The target is a DUF2141 domain-containing protein, a member of a family named for a domain of unknown function. The binder is a nanobody, a single antibody domain that reaches its target mainly through three loops, CDR1, CDR2 and CDR3. Every structure and every outcome described here is computed, and nothing has been measured in a laboratory.

Target sequence: MGLGAGLALPARAASLQLNFPDLKPVGQIAWAIHSDAAAWARRGPPLRSGVARVGSPVVVDLPAGQYGVMAYHDRNSDLKLNTLPIGLPTEPYGFSNNSRGRFGPPSWEAARFTLPAEGLQQSIRLR

Starting nanobody sequence: QVQLVESGGGLVQPGGSLRLSCAASGITSNISLMGWYRQAPGKQRELVARSDRYGSIDYADSVKGRFTISRDNDKSTVYLQMNSLKPEDTAVYYCNIFYWDRDRGWLSFSWGQGTQVTVSS

In silico complex, binder last:
């Protein structure tokens, strides 16, 4: 029937903190979080996306699981994105695990990380 | 092609009210952020109010308590109710959206053309 109170608490969101170090304090950071390897590979829509001030961490509550992050620094505050023919931004960008591909975005395997129940902090360099 | 249609600007006396609206079309995915920015002559464009699709709202300090942003996700429309208007609120107000662009496979922003708000005696 039931387990004892407090032993079977509902699954709670874990805290993911993303830091984007060593950036000029101008513009903003545009970020996206995927949880789906197929969506990552085909560049489909992310699970979550948003913007943050440079110097402020991004904090997102998510179920424990596997995720991949992509981000870019919109330095000139024009809130526009230009991309190269291979689909990468022309402004500084980066991916979780500080992964990068040779001829495009990194693979899911290179970018994915596990968010444990106790939370995780990751720093992503945008270049 | 994404299009943003803004309305509601105009000339108003100090203490008056205006309601801006901006409808987005041509989008095939959920819009993450919808918001309003403004630019007065000789100044940089600044955030006024921004709302995410989950109800989080960010206001500029200068408008807190006077302006209220709201959005209708089903109509892809964002509103700005502006009360107790002051001469320093005079600016061109721009709608902006942040969304996943399925054609580019990446994050994207789009701007409206702007609507003039003038607060003058």
């Amino acid at each position: 029937m039931g387990l004892g109170a407090g032993l079977a608490l509902p699954a709670r969101a874990a805290s993911l903190q993303l830091n984007f170090p060593d950036l000029k304090p101008v513009g903003q950071i545009a970020w996206a979080i995927h949880s789906d390897a197929a969506a990552w590979a085909r560049r489909g829509p992310p699970l979550r996306s948003g913007v943050a001030r440079v110097g402020s961490p991004v904090v997102v509550d998510l179920p424990a699981g596997q995720y991949g992050v992509m981000a870019y620094h919109d330095r000139n505050s024009d809130l526009k994105l230009n991309t190269l023919p291979i689909g990468l931004p022309t402004e500084p960008y980066g991916f979780s695990n500080n992964s990068r591909g040779r001829f495009g975005p990194p693979s899911w395997e290179a970018a994915r990380f596990t968010l444990p129940a106790e939370g995780l902090q990751q720093s992503i360099r945008l270049r | 092609q994404v299009q943003l249609v803004e309305s509601g600007g105009g000339l108003v006396q100090p203490g008056g009210s205006l309601r801006l609206s901006c409808a987005a079309s041509g989008i095939t995915s959920n819009i993450s952020l919808m918001g309003w920015y403004r630019q007065a002559p000789g100044k940089q464009r600044e955030l006024v109010a921004r709302s995410d699709r989950y109800g989080s709202i960010d206001y500029a300090d200068s408008v807190k308590g006077r302006f209220t942003i709201s959005r209708d996700n089903d109509k892809s429309t964002v509103y700005l109710q502006m009360n107790s208007l002051k001469p320093e609120d005079t600016a061109v107000y721009y709608c902006n959206i942040f969304y996943w662009d399925r054609d580019r496979g990446w994050l994207s922003f789009s701007w409206g053309q702007g609507t003039q708000v003038t607060v003058s005696s």

Residues are numbered sequentially along each chain, not by an antibody scheme. The target site combines strands and loops. Its strands offer a largely nonpolar surface: A30, W31 and A32, then V51, then M70, A71 and Y72, with Y93 and F95 nearby. Around it lie the polar S49, the loop R43–P46 with its positive charge and two prolines, and loop residues such as L79, L81 and P89.

In the starting model, CDR3 does most of the work. W100 covers the R43–P46 loop, W106 sits among M70, Y72, L81, P89 and F95, and L107 lies on A30, W31, A32 and Y72. F98 and F109 add nonpolar contact around A30 and V51. From CDR1, S32 hydrogen-bonds to S49. This design is the first current lead.

## Candidate 1: T28I and R102G

T28I in CDR1 and R102G in CDR3 are together predicted to be harmful, and the current lead stays. T28 has no steady contact with the target, while R102 packs on the target's P45. Glycine has no side chain to replace that packing, which may account for part of the loss. The candidate's own pose is too uncertain to show more, and the two changes cannot be separated.

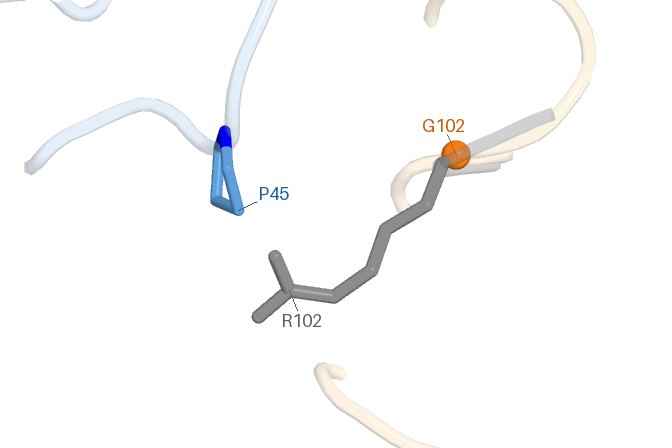
R102G beside the target's P45, with the old side chain in gray, the new one in orange and the target in blue. Throughout, dashed lines are the polar contacts of just the one model drawn; the text goes by what most predictions agree on, which may be fewer bonds.

## Candidate 2: N96L and W106F

This candidate pairs two CDR3 changes, N96L and W106F, and scores far below the current lead, which is kept. N96 only grazes the target's L79. W106 is far more engaged, packing on M70, Y72, L81, P89 and F95. Phenylalanine is aromatic too but smaller, so it probably fills this pocket less well. No reliable pose emerges for the candidate, and N96L may share the blame.

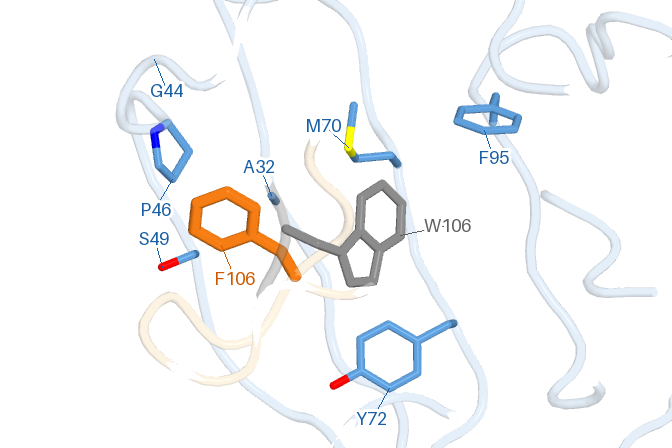
W106F among target residues including M70, Y72 and F95.

## Candidate 3: R104I

A single CDR3 change, R104I, is predicted to be helpful, and the candidate becomes the current lead. R104 hydrogen-bonds to the backbone of the target's L81. I104 gives up that bond for light contact with R43, L81 and T83. A likely reason for the gain is that isoleucine suits nonpolar L81 and brings no positive charge near R43.

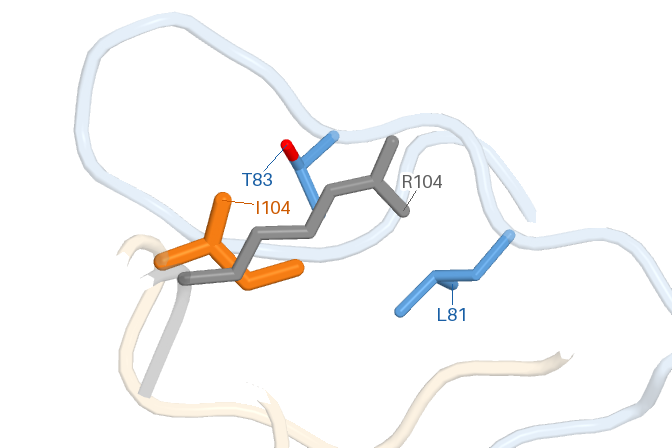
R104I near the target's L81 and T83.

## Candidate 4: R53K, W106D and L107D

R53K in CDR2 joins W106D and L107D in CDR3, and the set is predicted to be severely harmful; the current lead stands. R53 makes no steady contact. W106 and L107, however, both lie against nonpolar target surface, L107 on A30, W31, A32 and Y72. Placing two negative charges there is probably costly, though the model gives no dependable pose to confirm it.

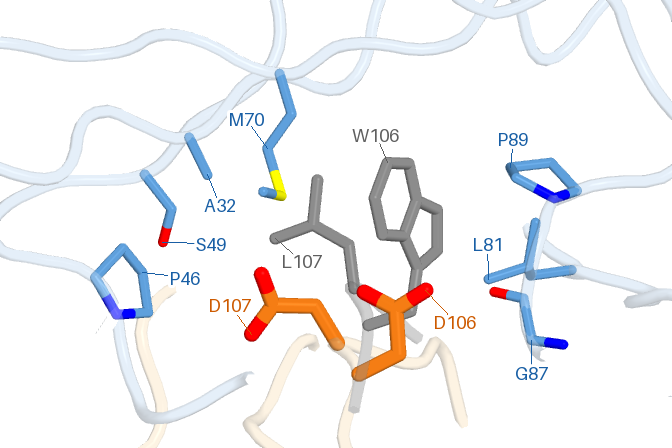
W106D and L107D laid onto the earlier design's pose, near target residues including A32, M70 and P89.

## Candidate 5: L33F, R50H and I104V

With L33F in CDR1, R50H in CDR2 and I104V in CDR3, this candidate scores far below the current lead, which is retained. L33 packs on the target's V51, R50 lightly touches Q28 and V51, and I104 has its slight contacts with R43, L81 and T83. The new contacts cannot be read with confidence, so nothing shows which of the three changes does the damage.

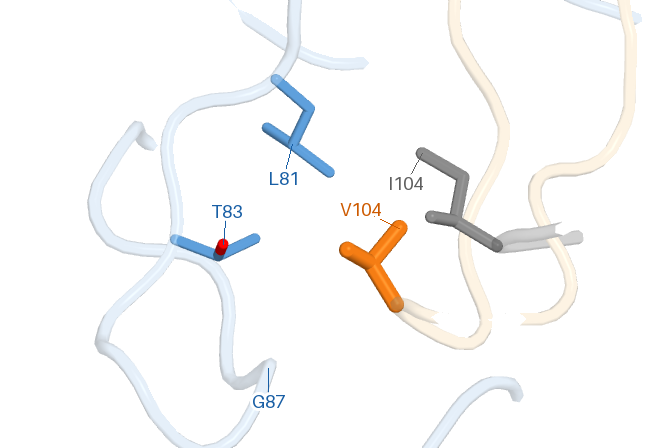
I104V near the target's L81, T83 and G87.

## Candidate 6: N96Y and L107F

N96Y and L107F, both in CDR3, are predicted to be harmful as a pair, so the current lead does not change. N96 packs on the target's L79, and Y96 loses that contact. F107 keeps all the partners of L107 and adds M70, yet F109 lets go of L79 and W111 loses its hydrogen bond to the backbone of D78. The larger side chains may disturb their neighbors, outweighing the added contact.

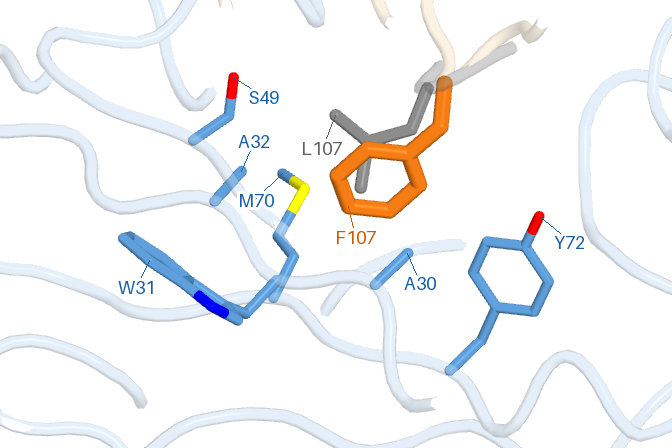
L107F against target residues including A30, W31, A32, M70 and Y72.

## Candidate 7: D103R and S108K

Two more CDR3 changes, D103R and S108K, score above the current lead together, and the candidate takes its place. Neither side chain steadily touches the target, before or after. Elsewhere, the backbone of G105 gains a hydrogen bond to R43, while Y37, N96 and F109 all lose their packing on L79. These contacts do not clearly explain the gain, and neither change can claim it.

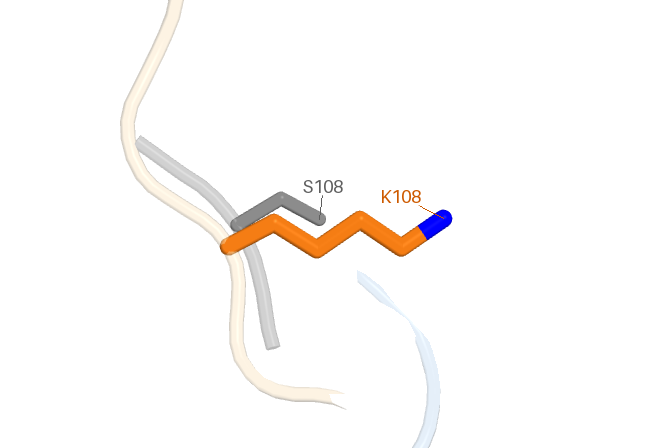
S108K, with no target residue close enough to be drawn.

## Candidate 8: I104R and K108S

I104R and K108S each restore a starting residue in CDR3, and the combination is predicted to be severely harmful. The current lead remains. I104 now packs on the target's L81, whereas K108 touches nothing steadily. Exchanging a nonpolar side chain for a charged one beside L81 is a plausible cause, but the pose is unreliable and K108S may contribute.

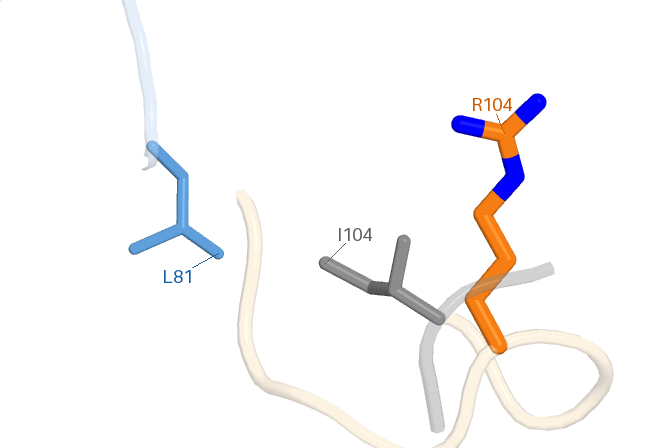
I104R laid onto the earlier design's pose, near the target's L81.

## Candidate 9: F98Y, W106Y and L107I

Three CDR3 changes, F98Y, W106Y and L107I, leave this candidate far below the current lead, which is carried on. All three positions are engaged: F98 with A30, S49, G50 and V51; W106 with M70, Y72, P89 and F95; L107 with A30, W31, A32 and Y72. Tyrosine is smaller than tryptophan and more polar than phenylalanine, so nonpolar contact is probably lost. The uncertain pose cannot apportion the harm.

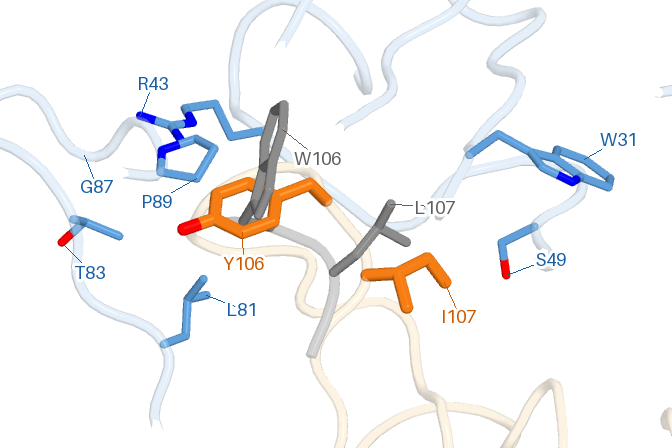
W106Y and L107I laid onto the earlier design's pose, near target residues including W31, L81 and P89.

## Candidate 10: N30Y, F98L and R102G

N30Y in CDR1 comes with F98L and R102G in CDR3, and together they are predicted to be helpful, making this the current lead. N30 has no steady contact, but Y30 packs on P45 and P46 and hydrogen-bonds to S49. L98 keeps only G50, and G102 just grazes R43. W106 gains A71 and a hydrogen bond to the backbone of G87; L107 loses its packing on Y72. The new aromatic contact with the prolines may well help, although the three changes are not tested apart.

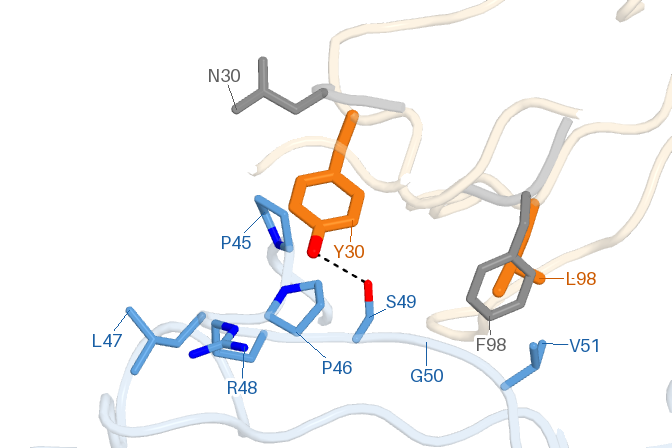
N30Y and F98L near target residues including P45, P46, S49 and G50.

## Candidate 11: W100F, G102A and G105R

W100F, G102A and G105R all fall in CDR3, and the candidate scores far below the current lead, which holds its place. W100 spans H34, R43, G44, P45, P46 and M70 and hydrogen-bonds to the backbone of R43. F100 keeps only G44, P45 and P46. A102 has no steady contact. R105 hydrogen-bonds to the backbone of R42 but brings its positive charge close to that of R43, a likely penalty on top of the lost tryptophan contacts.

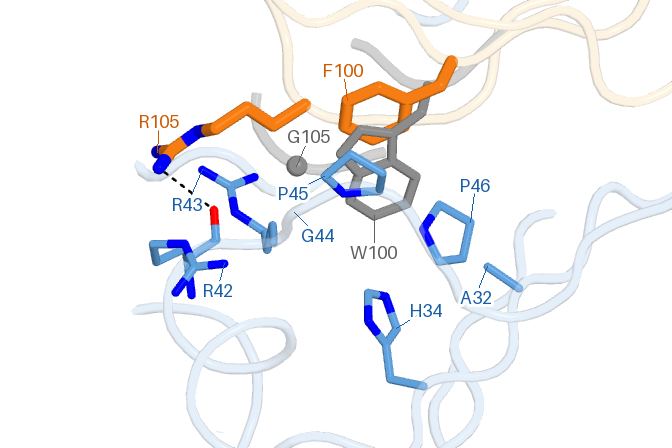
W100F and G105R near target residues including H34, R43, P45 and P46.

## Candidate 12: R50I and L107V

R50I in CDR2 and L107V in CDR3 are predicted to be severely harmful together, and the current lead is unchanged. R50 makes only light contact with Q28 and V51. L107 packs on A30, W31, A32 and S49, and its backbone hydrogen-bonds to Y72. Valine is nonpolar but smaller than leucine, so it may cover this surface less fully. The pose is too doubtful to tell, and R50I remains a possible cause.

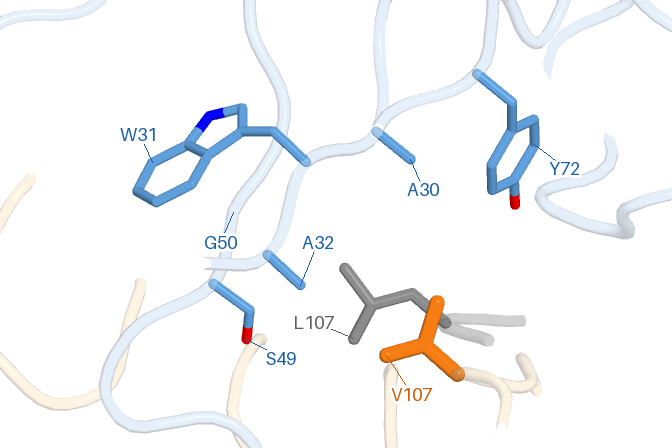
L107V near target residues including A30, W31, A32 and S49.

## Candidate 13: G105N

G105N, alone in CDR3, is predicted to be severely harmful, and the current lead stays in place. G105 lightly touches the target's R43 and M70. Asparagine adds a polar side chain where glycine has none, and there may be little room for it. The model offers no trustworthy pose to test that idea.

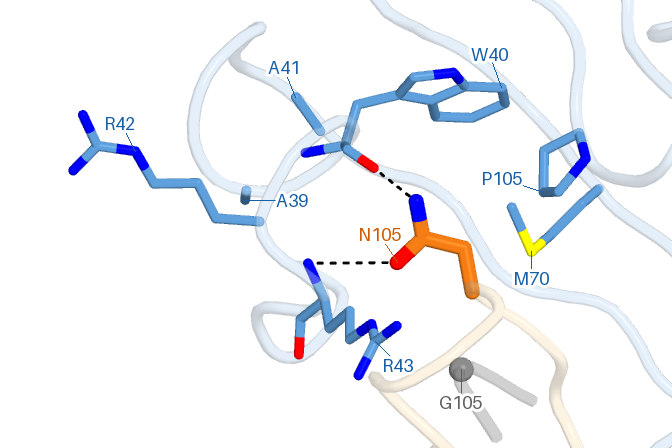
G105N near target residues including R42, R43 and M70.

## Candidate 14: S32D

Here the only change is S32D in CDR1, and it scores far below the current lead, which is kept. S32 hydrogen-bonds to the target's S49. D32 keeps that bond and also packs on S49, so the listed contacts do not explain the drop. The added negative charge may be poorly tolerated there.

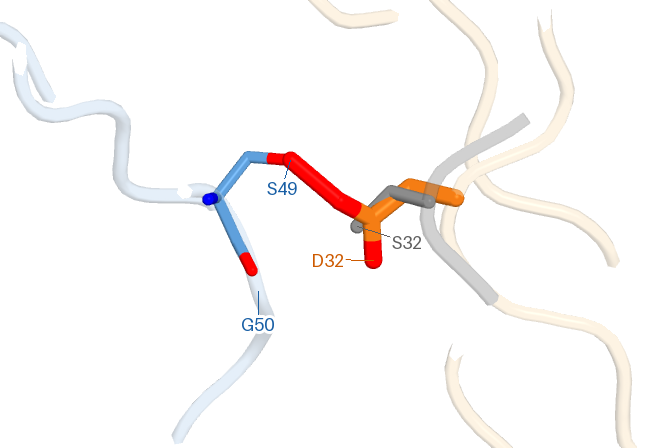
S32D near the target's S49 and G50.

## Candidate 15: S32V

S32V, again a lone change in CDR1, is predicted to be severely harmful, and the current lead stands. V32 packs on S49 but cannot hydrogen-bond to it through its side chain. Y54 gains a hydrogen bond to the backbone of S49, while Y30 loses its own bond to S49 and the backbone of R103 loses its bond to R43. The loss of polar pairing around S49 probably matters.

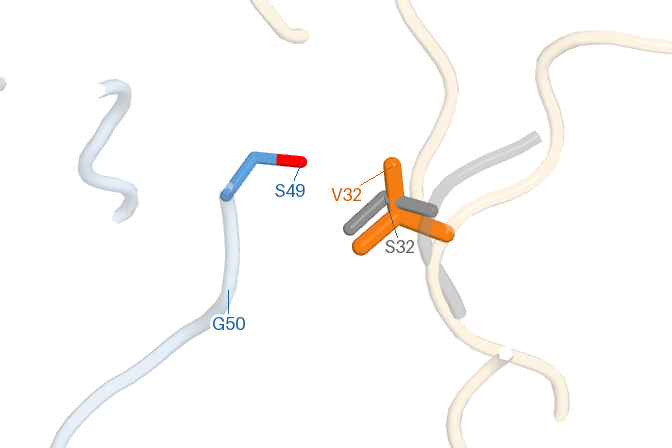
S32V near the target's S49 and G50.

## The best design and what the target wants

The best design is candidate 10, which carries N30Y, F98L, R102G, D103R, R104I and S108K relative to the start. It is predicted to score far above the starting nanobody, with moderate confidence in its modelled interface.

Final nanobody sequence: QVQLVESGGGLVQPGGSLRLSCAASGITSYISLMGWYRQAPGKQRELVARSDRYGSIDYADSVKGRFTISRDNDKSTVYLQMNSLKPEDTAVYYCNILYWDGRIGWLKFSWGQGTQVTVSS

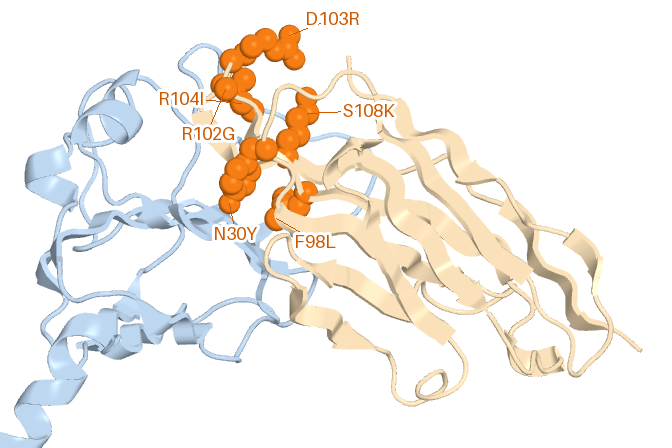
The whole final complex, with the target in pale blue, the binder in pale orange and the side chains that differ from the start as orange spheres.

The predictions favor a binder that lays large nonpolar side chains from CDR3 across the target's strands. Position 106 is best left as tryptophan, among M70, A71, Y72, P89, Y93 and F95: phenylalanine, tyrosine and aspartate all appear in losing candidates, though always with other changes. Leucine at 107, over A30, W31 and A32, has a similar record against aspartate, phenylalanine, isoleucine and valine. W100 covers the R43–P46 loop, and its one replacement, phenylalanine, also loses in company.

The single changes teach more firmly. Position 32 favors serine, small, uncharged and able to hydrogen-bond to S49; both aspartate and valine fail there. Position 105 favors glycine, since asparagine alone is harmful and arginine fails within a group. At 104, isoleucine beats arginine near L81, and valine is tried only alongside other changes.

Other lessons are looser. Y30 looks useful against P45, P46 and S49, but it arrives with F98L and R102G. R102G itself appears in both a losing and a winning candidate, so its effect depends on its companions or is masked by them. R103 and K108 arrive together, for reasons the contacts leave open. What the predictions advise against is charge on the nonpolar strands, extra positive charge beside R43, and added bulk at position 105.